Interviewer: The target is a mycobacterial DoxX family protein, or possibly one domain of it: MTDAAENTDGKKGLLAGIGLTLAGLAHFIKPDLFTGITATAFPQDIDKHLKVNGSIETALGVGLIVPPTRKVATIGVLGYVLYLVANVARNR

The starting binder is a 90-residue miniprotein: HEAEKALKRELRKIVKIIHAFLKEVFAEKAPEIRAQNLRDIEEARRRGELSEAEVAEKRRVAFDQYTAMLEAPYFPHNFLMFLLAPDDND

A model of the two together, with the target as the first chain:
């Protein structure tokens, strides 16, 4: 019971971390999937923001995979989402 | 425990608002971004800068971008919702 609940919590961080790392790396491998989304938030310097955002998402994803950094990385994802939302709102 | 649960609940509310906002803006902008990409491709073809094979590939990419804007589960707010989901409430 306790071990199952503890494993579930760790699995959520690991799965989200793997997914976010892949999404971050995908900016570099298939940037065309992210160009439209990036242009919505950052209509100027799209190529720069593709690289910056891909790097941030990769780093946050790795932080979620590693147990000691998982809480800090969760806070980081919240901050990154707010950063994206602010820019989308600003350039709407 | 109670304070942590309350914080997660409030953060989930905020992320849901963010999700609805992003979905609305992406739906508004996606057709225009795709249309502009398709116009740019056609203009480059007219200028002799692209072969037919290159035009076909760039058109596929433009459609992939449109789909990614509307349906992609890999947007960062989706990972945040997953992380904040209550363990017992699925």
């Amino acid at each position: 019971m306790t071990d199952a609940a503890e494993n579930t919590d760790g699995k959520k961080g690991l799965l989200a971390g793997i997914g976010l790392t892949l999404a971050g790396l995908a900016h570099f491998i298939k940037p065309d999937l992210f160009t439209g989304i990036t242009a919505t938030a950052f209509p100027q310097d799209i190529d720069k923001h593709l690289k910056v955002n891909g790097s941030i998402e990769t780093a946050l994803g790795v932080g979620l995979i590693v147990p000691p950094t998982r809480k800090v990385a969760t806070i980081g994802v919240l901050g990154y989402v707010l950063y994206l939302v602010a820019n989308v709102a600003r350039n709407r | 425990h109670e304070a942590e649960k309350a914080l997660k609940r409030e953060l989930r509310k905020i992320v849901k608002i963010i999700h609805a906002f992003l979905k609305e803006v992406f739906a508004e902008k996606a057709p225009e971004i795709r249309a502009q990409n398709l116009r740019d491709i056609e203009e480059a073809r007219r200028r002799g800068e692209l072969s037919e094979a290159e035009v076909a590939e760039k058109r596929r990419v433009a459609f992939d971008q449109y789909t990614a804007m509307l349906e992609a589960p890999y947007f960062p707010h989706n990972f945040l919702m997953f992380l904040l989901a209550p363990d017992d409430n699925d």

Where do they meet?

Designer: On a largely helical, hydrophobic surface. The binder's first helix lies along target Val81, Val85 and Val88, reaching Thr40 and the terminal Arg92. Its second runs from target Asp32 and Ile37 to Ala16, and its tail sits near target Lys12. Every structure and outcome here is computed, not measured.

Interviewer: Binder Lys29, in the first helix, rests against target Thr40 and Arg92. Would K29S improve on the starting design?

Designer: No, it's a predicted setback, and the complex has no reliable pose. Serine may be too short to reach those residues.

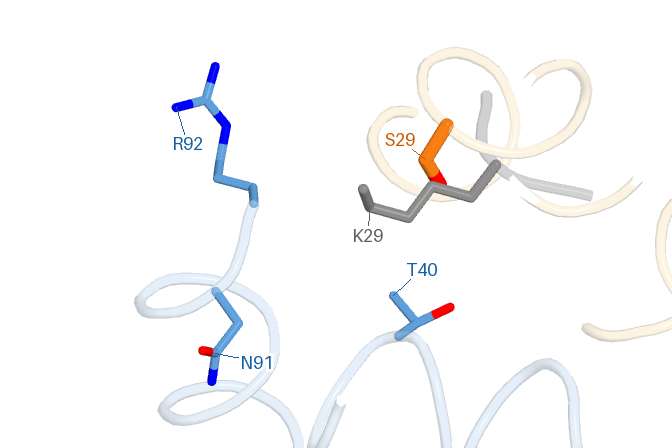
K29S beside target Thr40, Asn91 and Arg92, with the old side chain gray, the new one orange and target residues blue. Each close-up shows one of several predicted models, with close polar atoms joined by dashes; the discussion ignores those that don't recur across predictions.

Interviewer: Binder Glu24, on the same helix, forms a salt bridge with target Arg92. Does E24L weaken the interaction?

Designer: Yes, it's predicted to, and the binder's placement becomes uncertain. Leucine cannot pair with a positive charge, which is the likely cost.

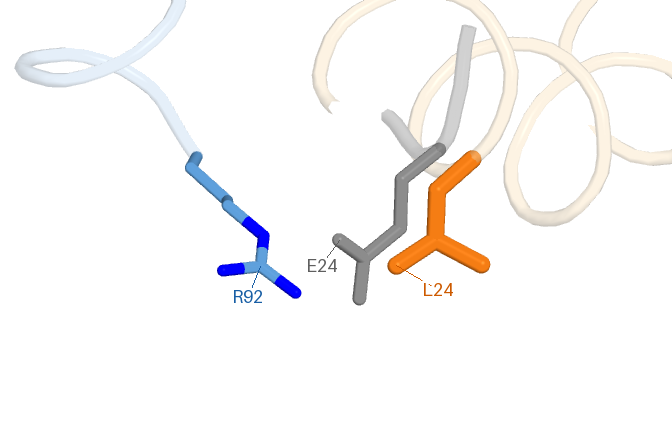
E24L beside target Arg92.

Interviewer: Suppose K29M replaces that lysine beside target Thr40 and Arg92. Is binding predicted to drop?

Designer: Yes, sharply, with no trustworthy pose. Methionine is nearly as long as lysine, so reach alone can't explain both results. Both replacements remove a charge, which may matter, though the contacts don't show how.

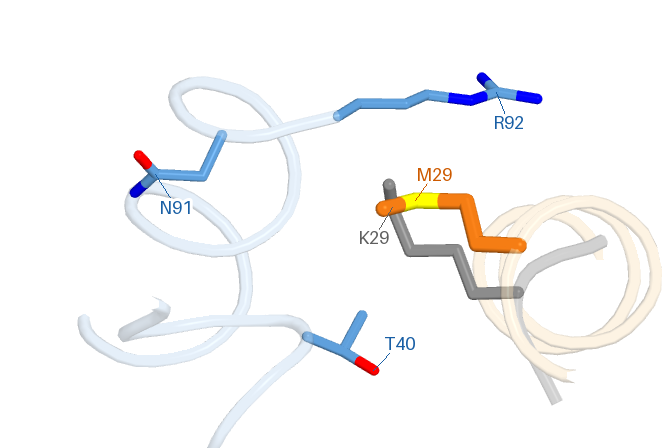
K29M laid onto the earlier design's pose, near target Thr40, Asn91 and Arg92.

Interviewer: Binder Leu22 packs against target Val85 and Val88, while Asp64, in the second helix, has no steady partner. Would L22P+D64N be a step forward?

Designer: No, a step back in the prediction, with no settled pose. Proline lacks the backbone hydrogen a helix needs, so I suspect it, but the changes aren't separated.

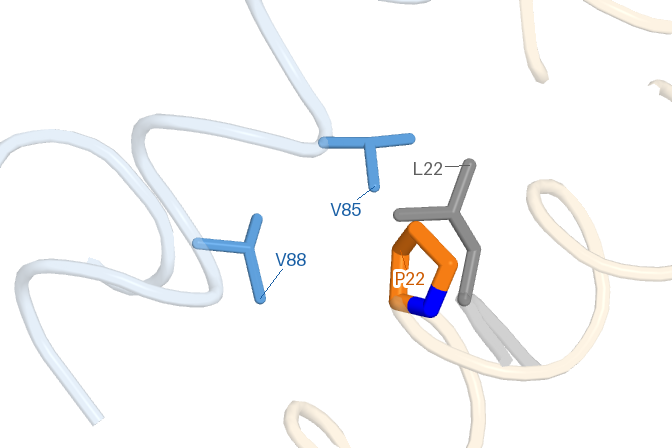
L22P beside target Val85 and Val88.

Interviewer: Binder Phe21 covers target Val85, Val88 and Ala89, and binder His77 touches target Val81. Does F21P+H77Q loosen the interaction?

Designer: Yes, predicted binding is far weaker, and the pose is unresolved. Trading a broad aromatic ring for a helix breaker is a plausible cause, though the glutamine may contribute.

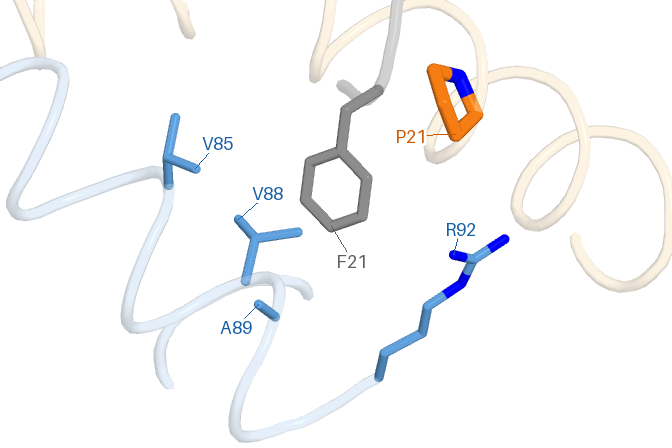
F21P laid onto the earlier design's pose, near target Val85, Val88, Ala89 and Arg92.

Interviewer: Binder Arg47, in the first helix, makes no steady target contact. With R47N, is binding expected to fall?

Designer: No, it's expected to rise, making this the best design so far. Asn47 doesn't engage the target either, although binder Leu80 picks up target Val81. The effect is presumably indirect, and the contacts leave its cause open.

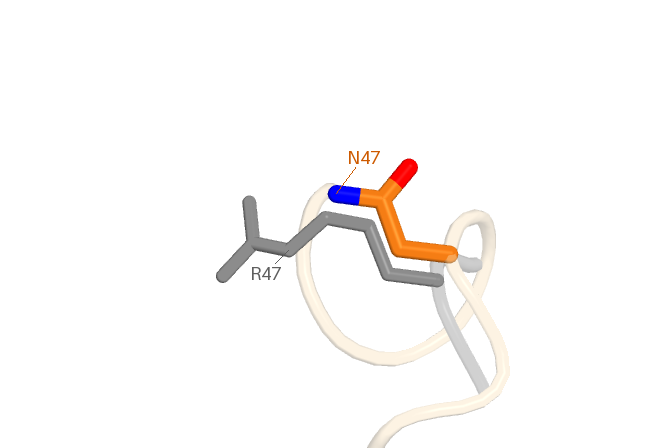
R47N, with no target residue close enough to draw.

Interviewer: Binder Ala27, also in the first helix, has no steady partner on the target. Would adding A27S improve the best design so far?

Designer: Yes, it's a large predicted improvement, and it carries forward. Ser27 stays off the target, but contacts shift elsewhere. Binder Glu24 now packs against target Arg92, binder Ala72 against target Ile37, and binder Phe79 against target Leu64. Binder Ile18, Tyr74 and Phe75 lose their contacts with target Val81, Phe34 and Ile37, respectively. The helices may seat differently, though why serine would cause that is unclear.

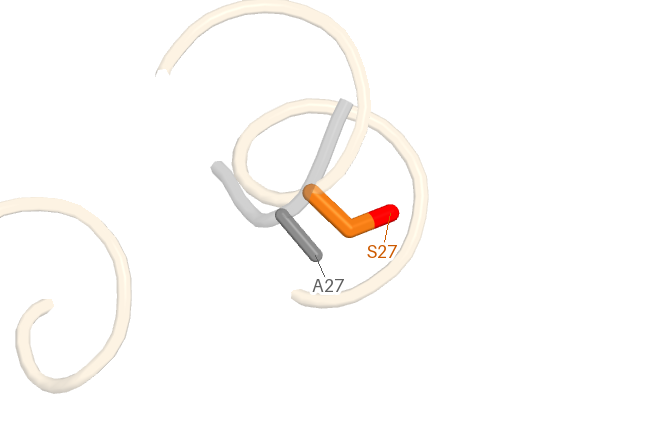
A27S, with no target residue near enough to show.

Interviewer: Binder Val25 sits against target Val88 and Arg92, and binder Ala72 against target Ile37. Does V25E+A72V weaken the interaction?

Designer: Yes, greatly, according to the prediction. Both positions keep their partners, and Glu25 adds a salt bridge to target Arg92. However, binder Glu24 loses its hold on that arginine, and binder Leu22 leaves target Val88. The new bridge may just displace an old one while putting charge beside a hydrophobic patch. The bulkier Val72 could also be responsible.

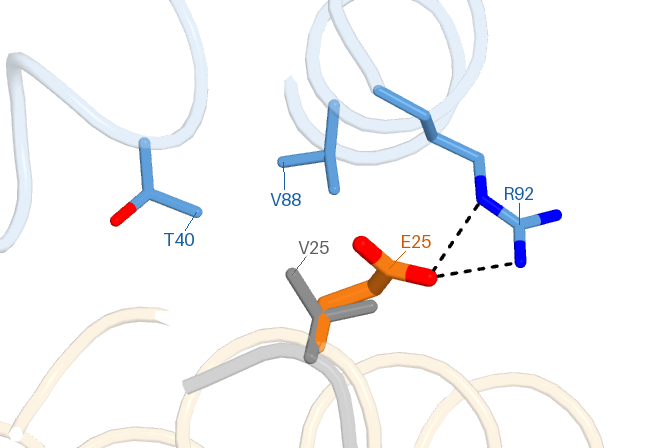
V25E among target Thr40, Val88 and Arg92.

Interviewer: Binder Phe26, in the first helix, lies on target Ile37 and Thr40. Assume F26K goes in. Is binding predicted to drop?

Designer: Yes, steeply. Lys26 still reaches target Ile37 but loses Thr40, and contacts regained by binder Ile18 and Lys29 don't compensate. A flexible, charged chain probably covers this patch poorly compared with a flat, nonpolar ring.

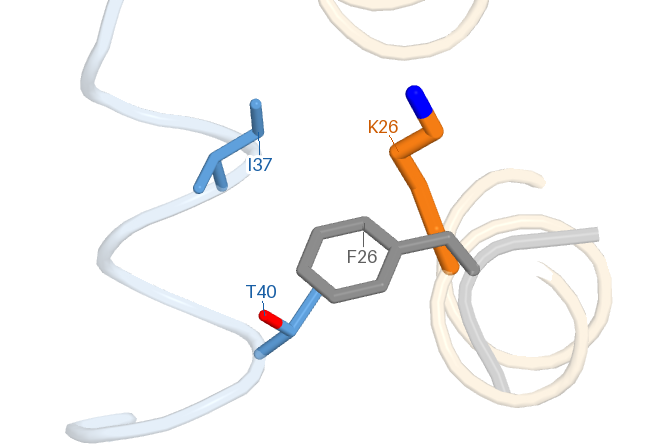
F26K beside target Ile37 and Thr40.

Interviewer: In the binder's second helix, Val61 touches target Asp32, and Pro76 now only grazes target Val81. Would V61I+P76L give us a better binder?

Designer: Yes, a predicted improvement, and both changes join the best design so far. Ile61 stays on target Asp32, while Leu76 packs properly against target Val81. Binder Leu83 gains target Thr74 and Val77, although binder Leu22 and Phe79 shed some contacts. Leucine may fill the space better and steady the helix, but neither change can take the credit alone.

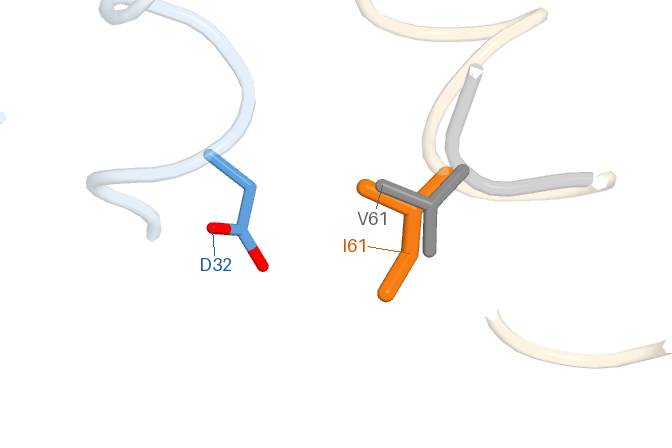
V61I beside target Asp32.

Interviewer: Binder Gln65, in the second helix, hydrogen-bonds to the backbone of target Asp32 and rests on target Gly36. Asn89, in the binder's tail, brushes target Ala5. Does Q65E+N89D weaken the interaction?

Designer: No, it's essentially unaffected in the prediction, so neither change is kept. Glu65 bonds to the backbone of target Gly36 instead, and Asp89 has no steady contact. One hydrogen bond seems to substitute for another.

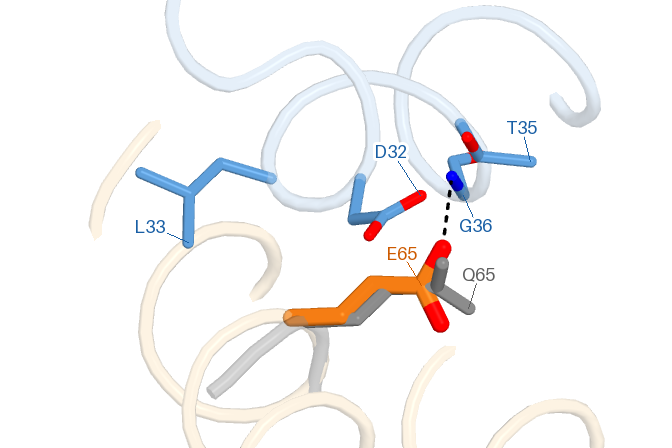
Q65E near target Asp32, Leu33, Thr35 and Gly36.

Interviewer: Binder Asp87, in the tail, lies close to the like charge of target Asp9. With D87N, is binding expected to drop?

Designer: No, it's expected to stay level, and Asp87 remains. Asn87 removes the repulsion and hydrogen-bonds to target Lys12. That sounds helpful, but such contacts may be worth little on a flexible, water-exposed tail.

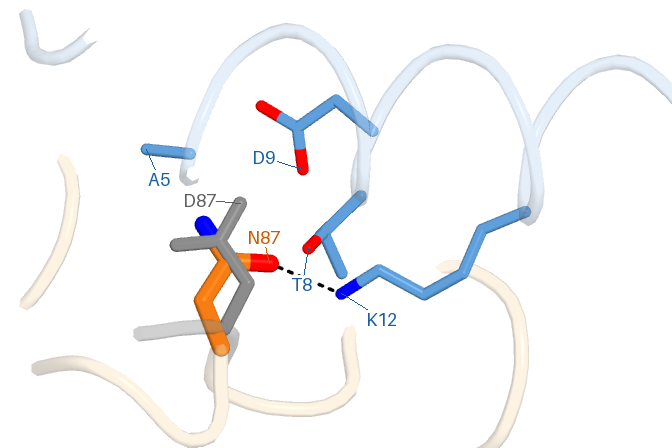
D87N near target Ala5, Thr8, Asp9 and Lys12.

Interviewer: Would Q65R, replacing the glutamine that meets target Asp32 and Gly36, improve the best design so far?

Designer: No, it's predicted to be a lateral move. Arg65 keeps those contacts, adds a salt bridge to target Asp32 and packs against target Thr35. The cost of ordering a long side chain and stripping its water may cancel the gain.

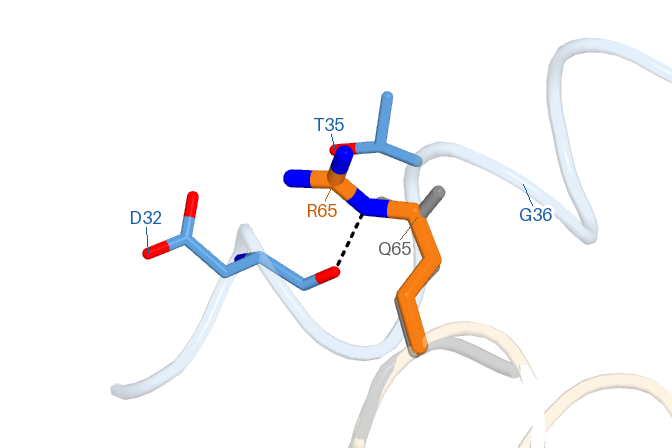
Q65R beside target Asp32, Thr35 and Gly36.

Interviewer: Binder Leu11, early in the first helix, only skims target Leu78. Does L11I weaken the interaction?

Designer: No, predicted binding is about the same, so Leu11 stays. Ile11 makes firmer contact with target Leu78, but exchanging similar hydrophobic groups at the edge probably buries little extra surface.

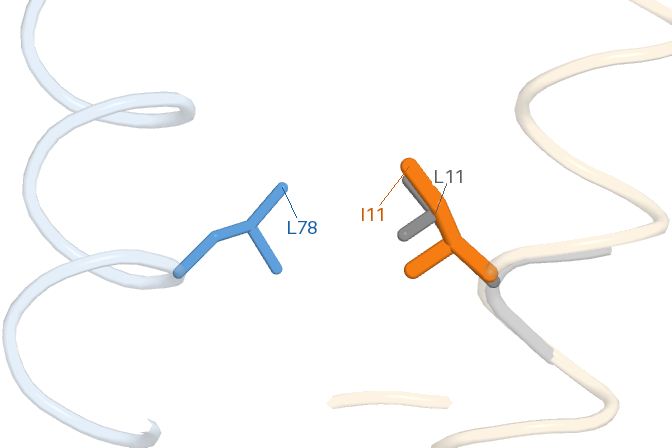
L11I beside target Leu78.

Interviewer: Take Q65E alone, altering the contact with target Asp32 and Gly36. Is binding predicted to fall?

Designer: No, it's predicted to hold steady. Glu65 again packs against target Gly36 and bonds to its backbone. This suggests the earlier pair wasn't hiding a gain and a loss that cancelled.

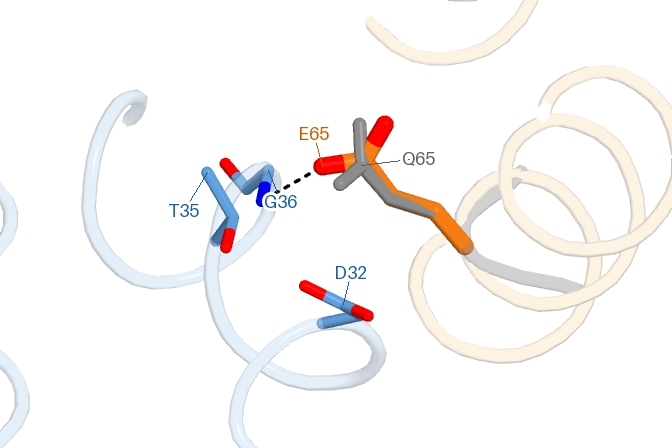
Q65E beside target Asp32, Thr35 and Gly36.

Interviewer: Would Q65D, a shorter side chain facing target Asp32 and Gly36, do better than the glutamine?

Designer: No, the prediction is about even, and Gln65 stays. Asp65 bonds to the backbone of target Gly36 without packing against it. Elsewhere, binder Phe26 gains target Val88, and binder Phe21 loses target Arg92. Position 65 appears to tolerate either charge, perhaps because each variant finds a backbone partner.

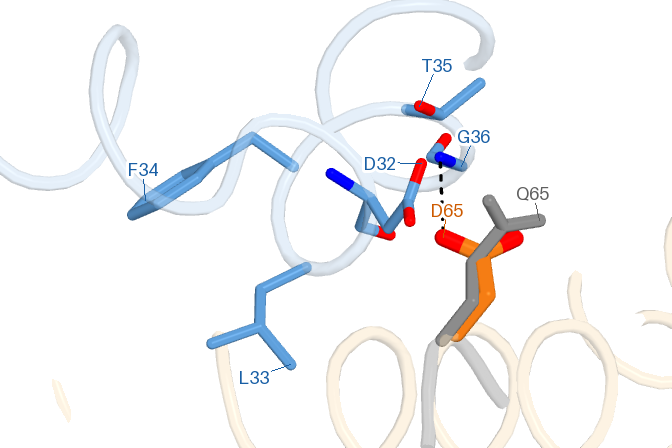
Q65D near target Asp32, Leu33, Phe34, Thr35 and Gly36.

Interviewer: Binder Asp64 now lightly touches target Leu33. Does D64E weaken the interaction?

Designer: No, the modelled interaction hardly moves, and the change isn't adopted. Glu64 only brushes target Lys30 and Leu33, apparently too loosely for its extra length to matter.

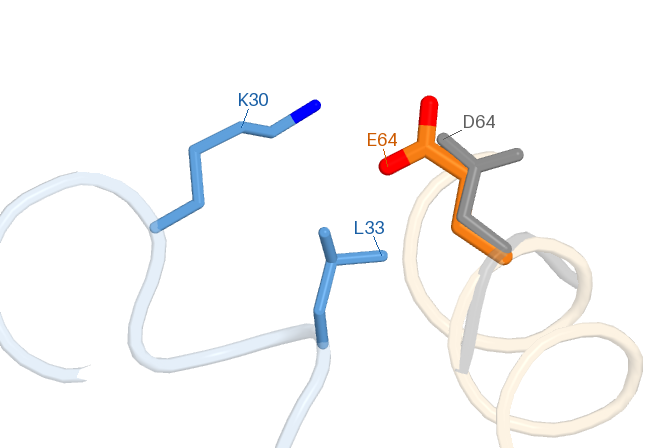
D64E near target Lys30 and Leu33.

Interviewer: Binder Phe26 covers target Ile37 and Thr40, and binder Leu76 sits on target Val81. With F26Y+L76K, is binding predicted to drop?

Designer: Yes, it is. Tyr26 keeps both partners, while Lys76 leaves target Val81 and only grazes target Ile37 and Leu84. Putting charge on that hydrophobic surface is the likelier cause, but the tyrosine's hydroxyl can't be ruled out.

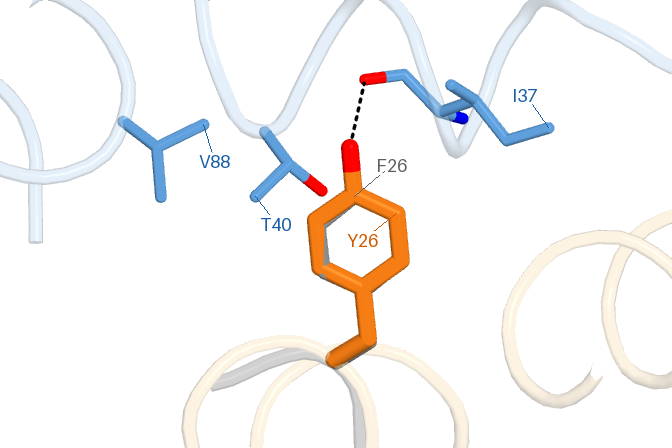
F26Y beside target Ile37, Thr40 and Val88.

Interviewer: Which design comes out best overall?

Designer: The one carrying A27S+R47N+V61I+P76L. It's predicted to bind far better than the start, with a confidently modelled interface. Its sequence is: HEAEKALKRELRKIVKIIHAFLKEVFSEKAPEIRAQNLRDIEEARRNGELSEAEVAEKRRIAFDQYTAMLEAPYFLHNFLMFLLAPDDND

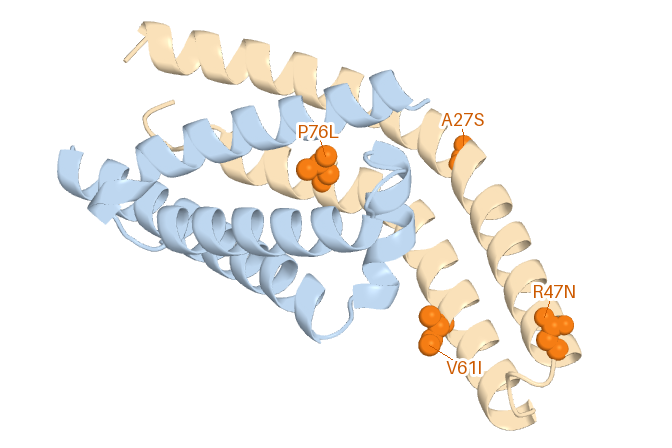
The final complex, with the target pale blue, the binder pale orange and side chains that differ from the start as orange spheres.

Interviewer: So what does this target want from a binder?

Designer: The predictions favor nonpolar coverage from both helices. On the first, binder Ile18, Phe21, Leu22 and Val25 cover the patch around target Val85 and Val88, while the Phe26 ring lies on target Ile37 and Thr40. Binder Glu24 and Glu28 supply acidic partners for target Arg92.

On the second, binder Met69 and Ala72 meet target Ile37, and binder Leu76 and Leu80 meet target Val81. Binder Phe79 and Phe82 lie around target Ala16, and binder Leu83 reaches target Thr74 and Val77. Several of these were never varied, so their roles rest on modelled contacts alone.

The predictions also favor keeping binder Ser27 and Asn47, which help without steady target contact, and Lys29, whose replacements hurt the starting design. Binder position 65 accepts varied polar side chains, and extra polar contacts there or in the tail bring no predicted gain. Avoid losing the acid at 24 or putting lysine at 26. Prolines at 21 or 22 and charges at 25 or 76 also look unfavorable, though each appears only alongside another change.